User: The target is the bacterial antitermination protein NusB.

Target sequence: MLEFNAMLIRPAGVGTWTYLNVPVHVDEVFGTKNQVKVKGTLNDIPFQGTLMPHGDGSHFLVVNKEIRDAARVTTGDTVHCTIEQDFGARAVLAPDDFLQSLMQHESANLFYEELAYSYQKEYVAWIDSAKRPETRTRRIQQAVEKLSRAEKLKS

Starting minibinder: SDKYLDELKKLLAELEKKKKEGIEDKEIRRDATILINILEAVVNPFDDDAIDMDDDEKKGLIGESRITLAEINQ

Structure prediction before any mutation:
């Protein structure tokens, strides 16, 4: 487990994405010079991420908008991080109402769990984009029906 | 499909080509290496859980890649 403070950086002339530099040699701590999938906390907010190599044995962490919003931080802030390697398979967790419907339909649930991350994200994003509760409920029903037929949202 | 995916793949290929040809400026070379590593993770069709970026963040990555390519070509 690594614990450190780091400043959030937006690279000059590079747009809106944000990262921090890990202030230790990640290759020495985790035994690889490649990407490292990690989990931990940023200002006590749980997150999952990937340490990306700089190419010199050091690594950086992309801190996306979802994490920045949850932790209420922005570029220039110093954040407190804890990280450890994440060996678990990653999936987009279904929101509670979608999860409850999936759990009532075993074949849909099994197929959803086997979908790659990007396809799970398509379903969740489509459900979450509904502004009205009635539309959200209808989309959950449609998603479960498609998943019961082993279909991706956009296939 | 991701509407930025084709542009991200194009920029990755261009940066990889320029890095193979050699980038003399140390800081530009470091920036190109960082961008290649992020772009590879974002466009990878077989390991799509490495980095999660929204559309605005992908636009920023496109902008950074274009700026770095322009710096290499000068």

All structures and binding effects here are computed, and only experiments could confirm them.

The first variant is E to S at position 64, in the binder's third helix. E64 rests against target P11 and W17 and hydrogen-bonds to W17. I only have budget for variants predicted to improve binding. Does it qualify?

Advisor: It qualifies; predicted binding goes up. S64 keeps both the hydrogen bond and the packing with target W17, and bonds to the backbone of target A12. A short polar side chain may simply fit more easily here. This becomes the working design.

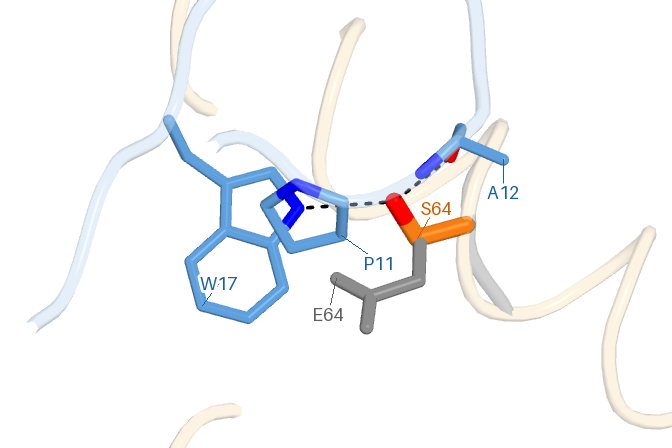
E to S at position 64, with the old side chain gray, the new one orange, and target P11, A12 and W17 blue. Only one of the repeated predictions is pictured each time, with dashes for its possible hydrogen bonds; only those that persist from model to model count as bonds in the text.

User: Binder I34, in the second helix, lies against target Y19, H54 and F60. Does I to M at position 34 make the binder stick better?

Advisor: Yes, predicted binding improves greatly. M34 keeps those partners and also reaches target W17. Methionine is longer and more flexible than isoleucine, which probably lets it fill this aromatic patch more fully. The mutation joins the working design.

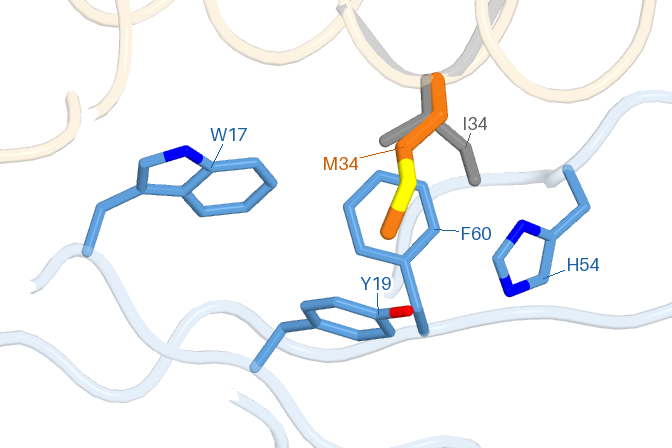
I to M at position 34, with target W17, Y19, H54 and F60.

User: F46, in the binder's loop, touches target A125. After F to S at position 46, how well does it bind?

Advisor: About as well as before, by prediction. S46 only grazes target A116 and Y117, so the ring's contact seems to contribute little. The working design keeps F46.

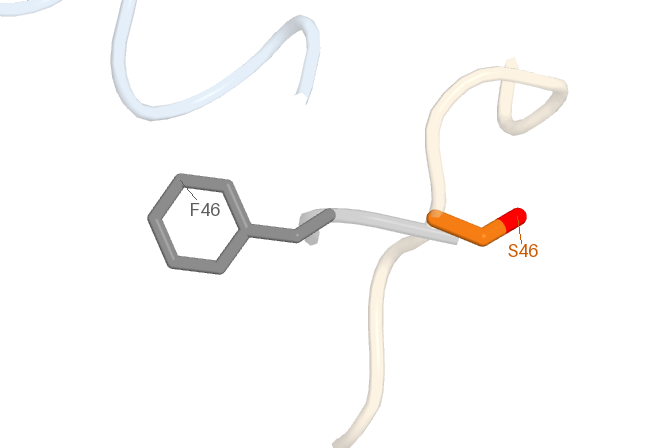
F to S at position 46, with no target residue near enough to be drawn.

User: Binder G60, in the third helix, makes backbone hydrogen bonds to target V14 and W17. Does G to Y at position 60 hurt binding?

Advisor: Yes, it hurts predicted binding badly. No reliable bound arrangement emerges, so there are no new contacts to describe. Glycine probably lets the helix approach this target loop closely, leaving no room for a ring. G60 stays.

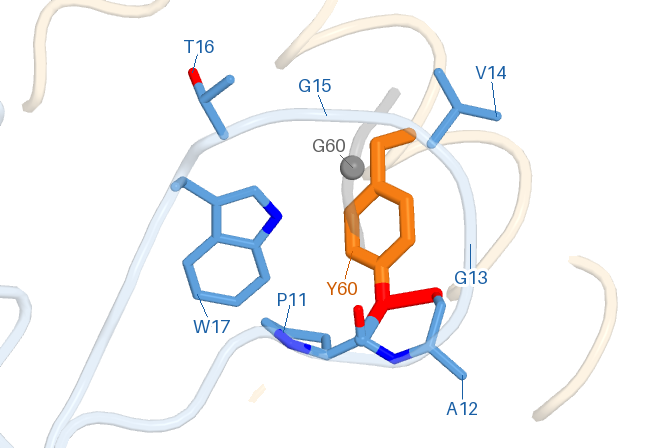
G to Y at position 60, with the target stretch from P11 to W17.

User: Binder T33, in the second helix, leans on target H54, and binder F46 on target A125. Rate T to N at position 33 together with F to S at position 46: helps, hurts, or neutral?

Advisor: Neutral in the predictions. N33 hydrogen-bonds to the backbone of target H54, while S46 hardly reaches target Y117. Binder M34 loses its contact with H54, so gains and losses may cancel. Neither mutation is kept.

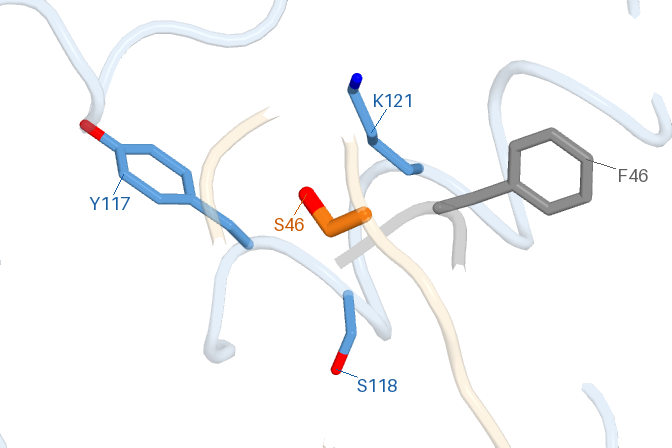
F to S at position 46 in the double variant, with target Y117, S118 and K121.

User: Binder E57, in the third helix, sits against target W17, N64 and K65, bonds to the K65 backbone and forms a salt bridge with target R68. Would E to Q at position 57 bind better or worse than the working design?

Advisor: Far worse, as modelled. The binder shifts, and Q57 retains only the contact with target W17. Glutamine is similar in size but uncharged, which suggests the salt bridge helps hold the binder in place. E57 stays.

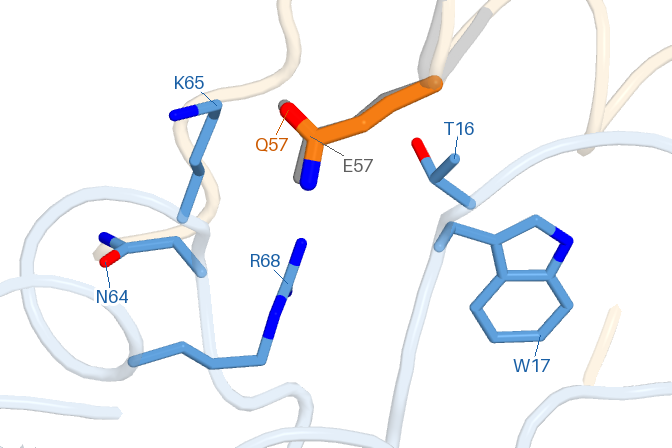
E to Q at position 57, with target W17, N64, K65 and R68.

User: In the binder's loop, D47 has no lasting target contact and D54 just brushes target K65. Is D to A at position 47 plus D to I at position 54 worth my budget?

Advisor: It is; computed binding goes up. I54 settles against target K65, plausibly using the lysine's hydrocarbon stem, while A47 only skims target Y117. Since the mutations come together, neither can take the credit alone. Both enter the working design.

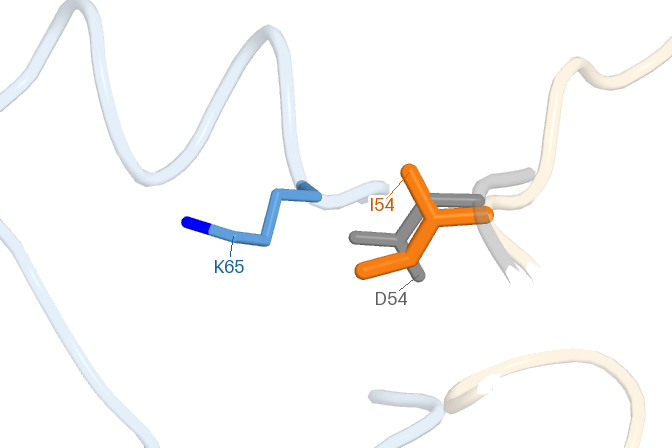
D to I at position 54, with target K65.

User: Binder E57 still touches target W17, N64 and K65 and pairs with R68. Does Y in its place, E to Y at position 57, give a better grip?

Advisor: No, it makes predicted binding much worse. Y57 contacts target T16, W17 and N64, and hydrogen-bonds to R68 and the K65 backbone. Neutral hydrogen bonds apparently cannot replace the charge pair, and binder I54 also loses touch with K65. The working design is unchanged.

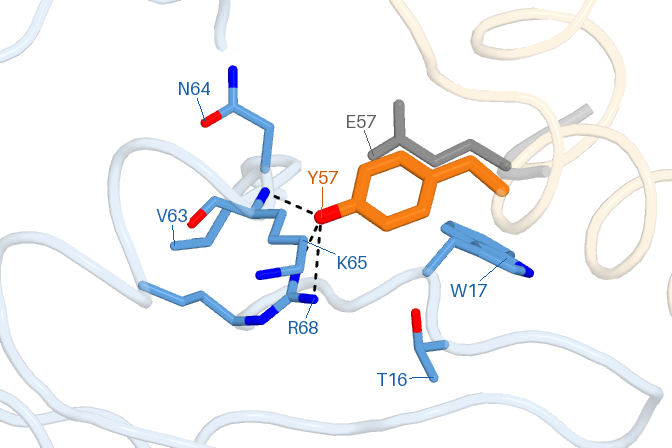
E to Y at position 57, with target T16, W17, N64, K65 and R68.

User: And after E to A at position 57, which trims away the group that pairs with target R68, how well does it bind?

Advisor: It is expected to bind far less well, and the binder cannot be placed with confidence. Since a small residue fails as a large one does, the missing charge is the likely common cause. E57 remains.

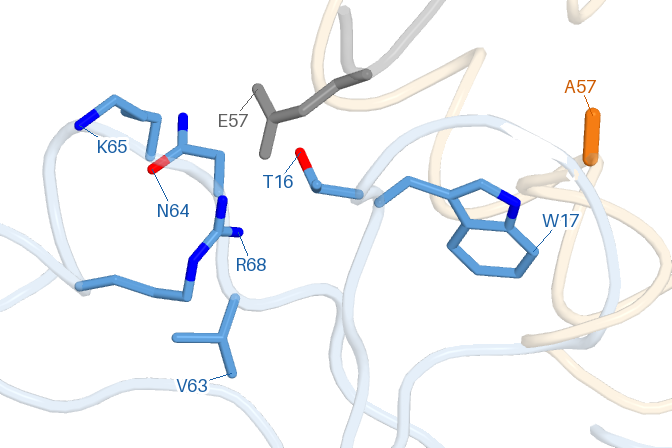
E to A at position 57, laid onto the earlier design's pose, with target W17, N64, K65 and R68.

User: Binder D49, in the loop, hydrogen-bonds to target Q35 and rests on target T50. Does D to N at position 49 hurt binding?

Advisor: No, it is predicted to help. N49 makes the same contacts, so they don't explain the gain. Neighbouring binder D48 now lies against target K37, and removing a charge from this acidic loop may help it settle. N49 is carried forward.

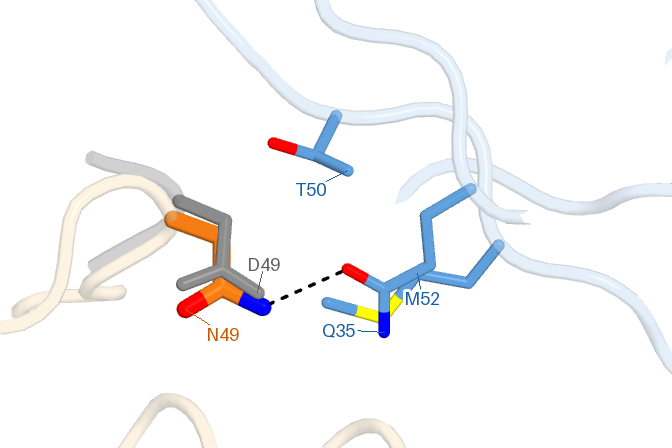
D to N at position 49, with target Q35, T50 and M52.

User: Binder D52, in the loop, bonds through its backbone to target N64 and sits near the like-charged target E66. Binder E57 holds target W17, N64, K65 and R68. How do you rate D to Y at position 52 with E to L at position 57?

Advisor: The pair hurts modelled binding severely. The binder shifts, Y52 scarcely meets target T50, and L57 lies on target W17 and V62. Losing the salt bridge fits the other results at position 57, though the share due to Y52 cannot be separated. Neither is kept.

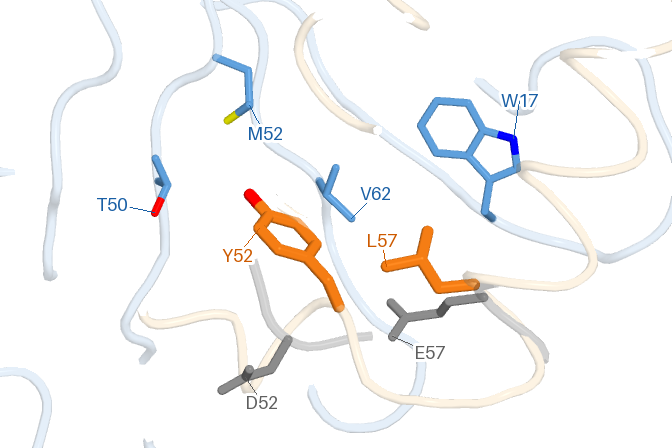
D to Y at position 52 and E to L at position 57, with target W17, T50, M52 and V62.

User: Binder L61, in the third helix, presses against target W17. Would L to H at position 61 bind better or worse than the working design?

Advisor: Much worse, by prediction, with no dependable bound structure. The tryptophan probably needs a nonpolar partner here, and histidine is more polar and differently shaped. L61 stays.

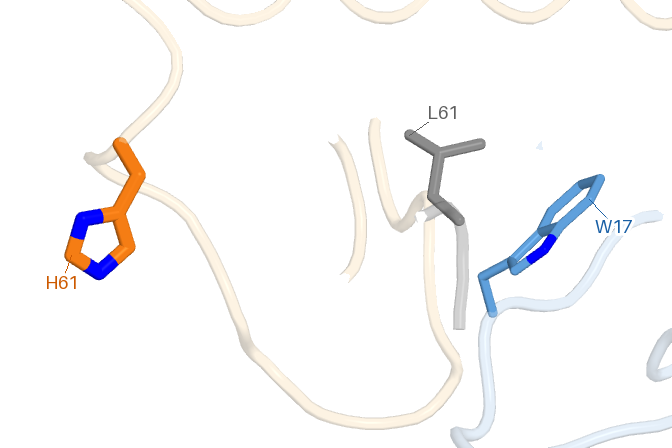
L to H at position 61, laid onto the earlier design's pose, with target W17.

User: Binder D52 has that backbone bond to target N64 and that nearness to target E66. Does D to S at position 52 earn a place in my budget?

Advisor: It doesn't; predicted binding is flat. S52 keeps the backbone bond and removes the like-charge pairing, so any repulsion seems minor. The working design keeps D52.

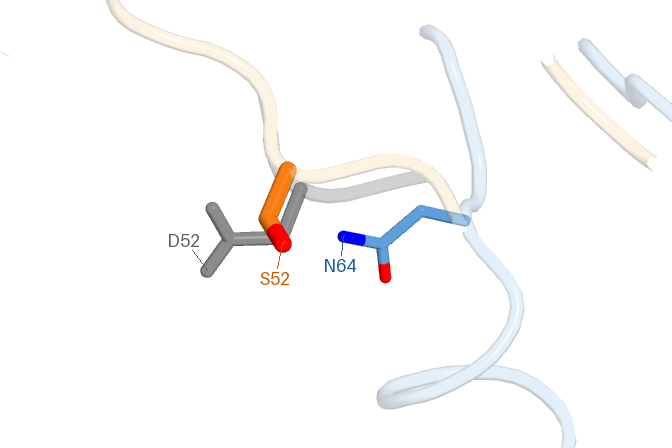
D to S at position 52, with target N64.

User: At the same site beside target N64 and E66, does D to A at position 52 make the binder stick better?

Advisor: No, computed binding stays roughly where it is. A52 also bonds to target N64 through its backbone, which may explain why aspartate, serine and alanine serve about equally. D52 stays.

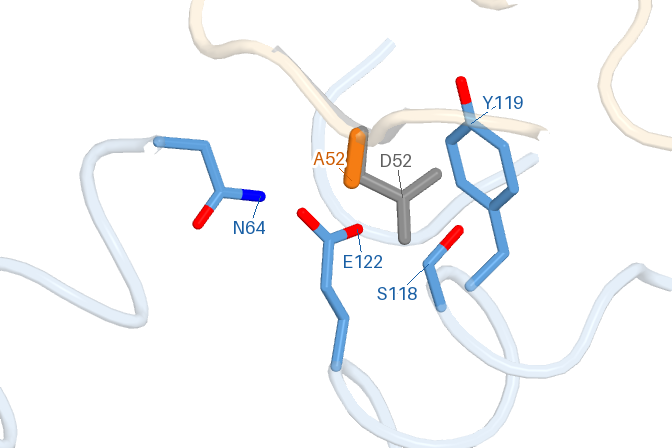
D to A at position 52, with target N64, S118, Y119 and E122.

User: Binder A41, in the second helix, barely reaches target M52, while binder D48 lies against target K37 in a salt bridge. After A to T at position 41 and D to T at position 48, how well does it bind?

Advisor: Less well than before, according to the predictions. T41 contacts target M52, and T48 touches target A116 instead of K37. The lost salt bridge is a plausible cause, but neither mutation is tested alone. Both are left out.

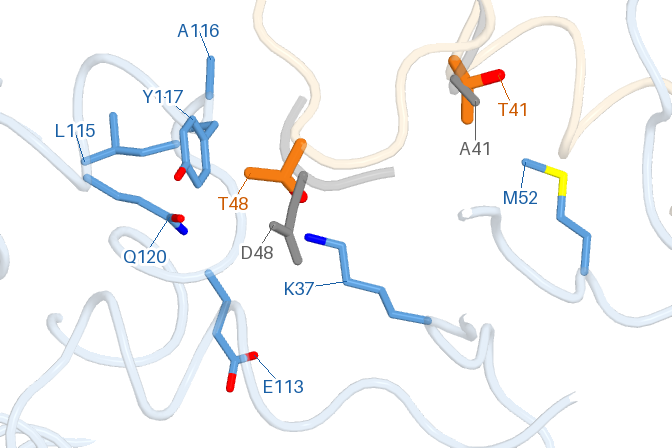
A to T at position 41 and D to T at position 48, with target K37, M52 and A116.

User: Binder D56, in the third helix, sits on target G15 and T16 and hydrogen-bonds to the side chain and backbone of T16. Does D to Y at position 56 hurt binding?

Advisor: No, predicted binding is essentially unchanged. Y56 still touches target T16 and bonds to it through its own backbone, so the site appears tolerant. The working design keeps D56.

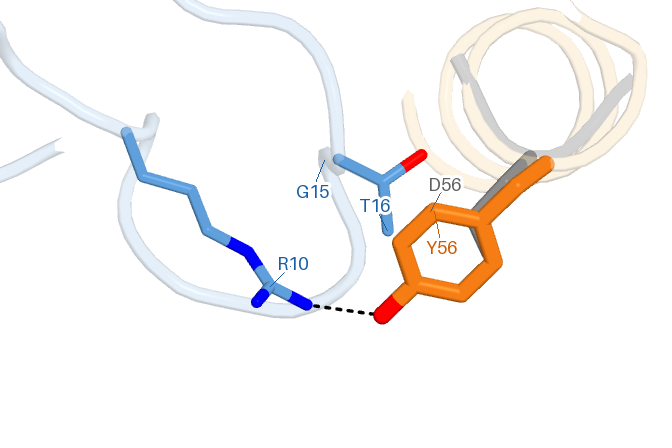
D to Y at position 56, with target R10, G15 and T16.

User: Which design comes out best overall, and what does this target want from a binder?

Advisor: The best design carries M34, A47, N49, I54 and S64. It is predicted to bind far better than the start, with a confidently modelled interface.

Its sequence: SDKYLDELKKLLAELEKKKKEGIEDKEIRRDATMLINILEAVVNPFADNAIDMIDDEKKGLIGSSRITLAEINQ

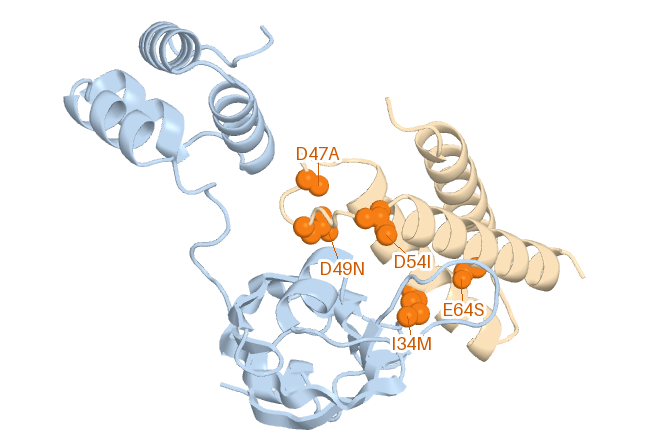
The whole final complex, with the target pale blue, the binder pale orange and the side chains that differ from the start as orange spheres.

The predictions favor a binder that surrounds target W17 and its aromatic neighbours. That means flexible, nonpolar methionine at binder position 34, supported by I38 and L61, with a small hydrogen-bonding residue at 64 and glycine at 60 for a close approach. They strongly favor glutamate at binder position 57, facing target R68.

In the binder's loop, they favor neutral asparagine at 49, and alanine at 47 together with isoleucine at 54. An acid at 48, facing target K37, is probably worth keeping. Binder positions 33, 46 and 56 tolerate the replacements tried, as 52 does small residues, without predicted gain.

The changes to avoid, on these predictions, are removing the charge at binder position 57, adding bulk at 60 and placing a polar ring at 61.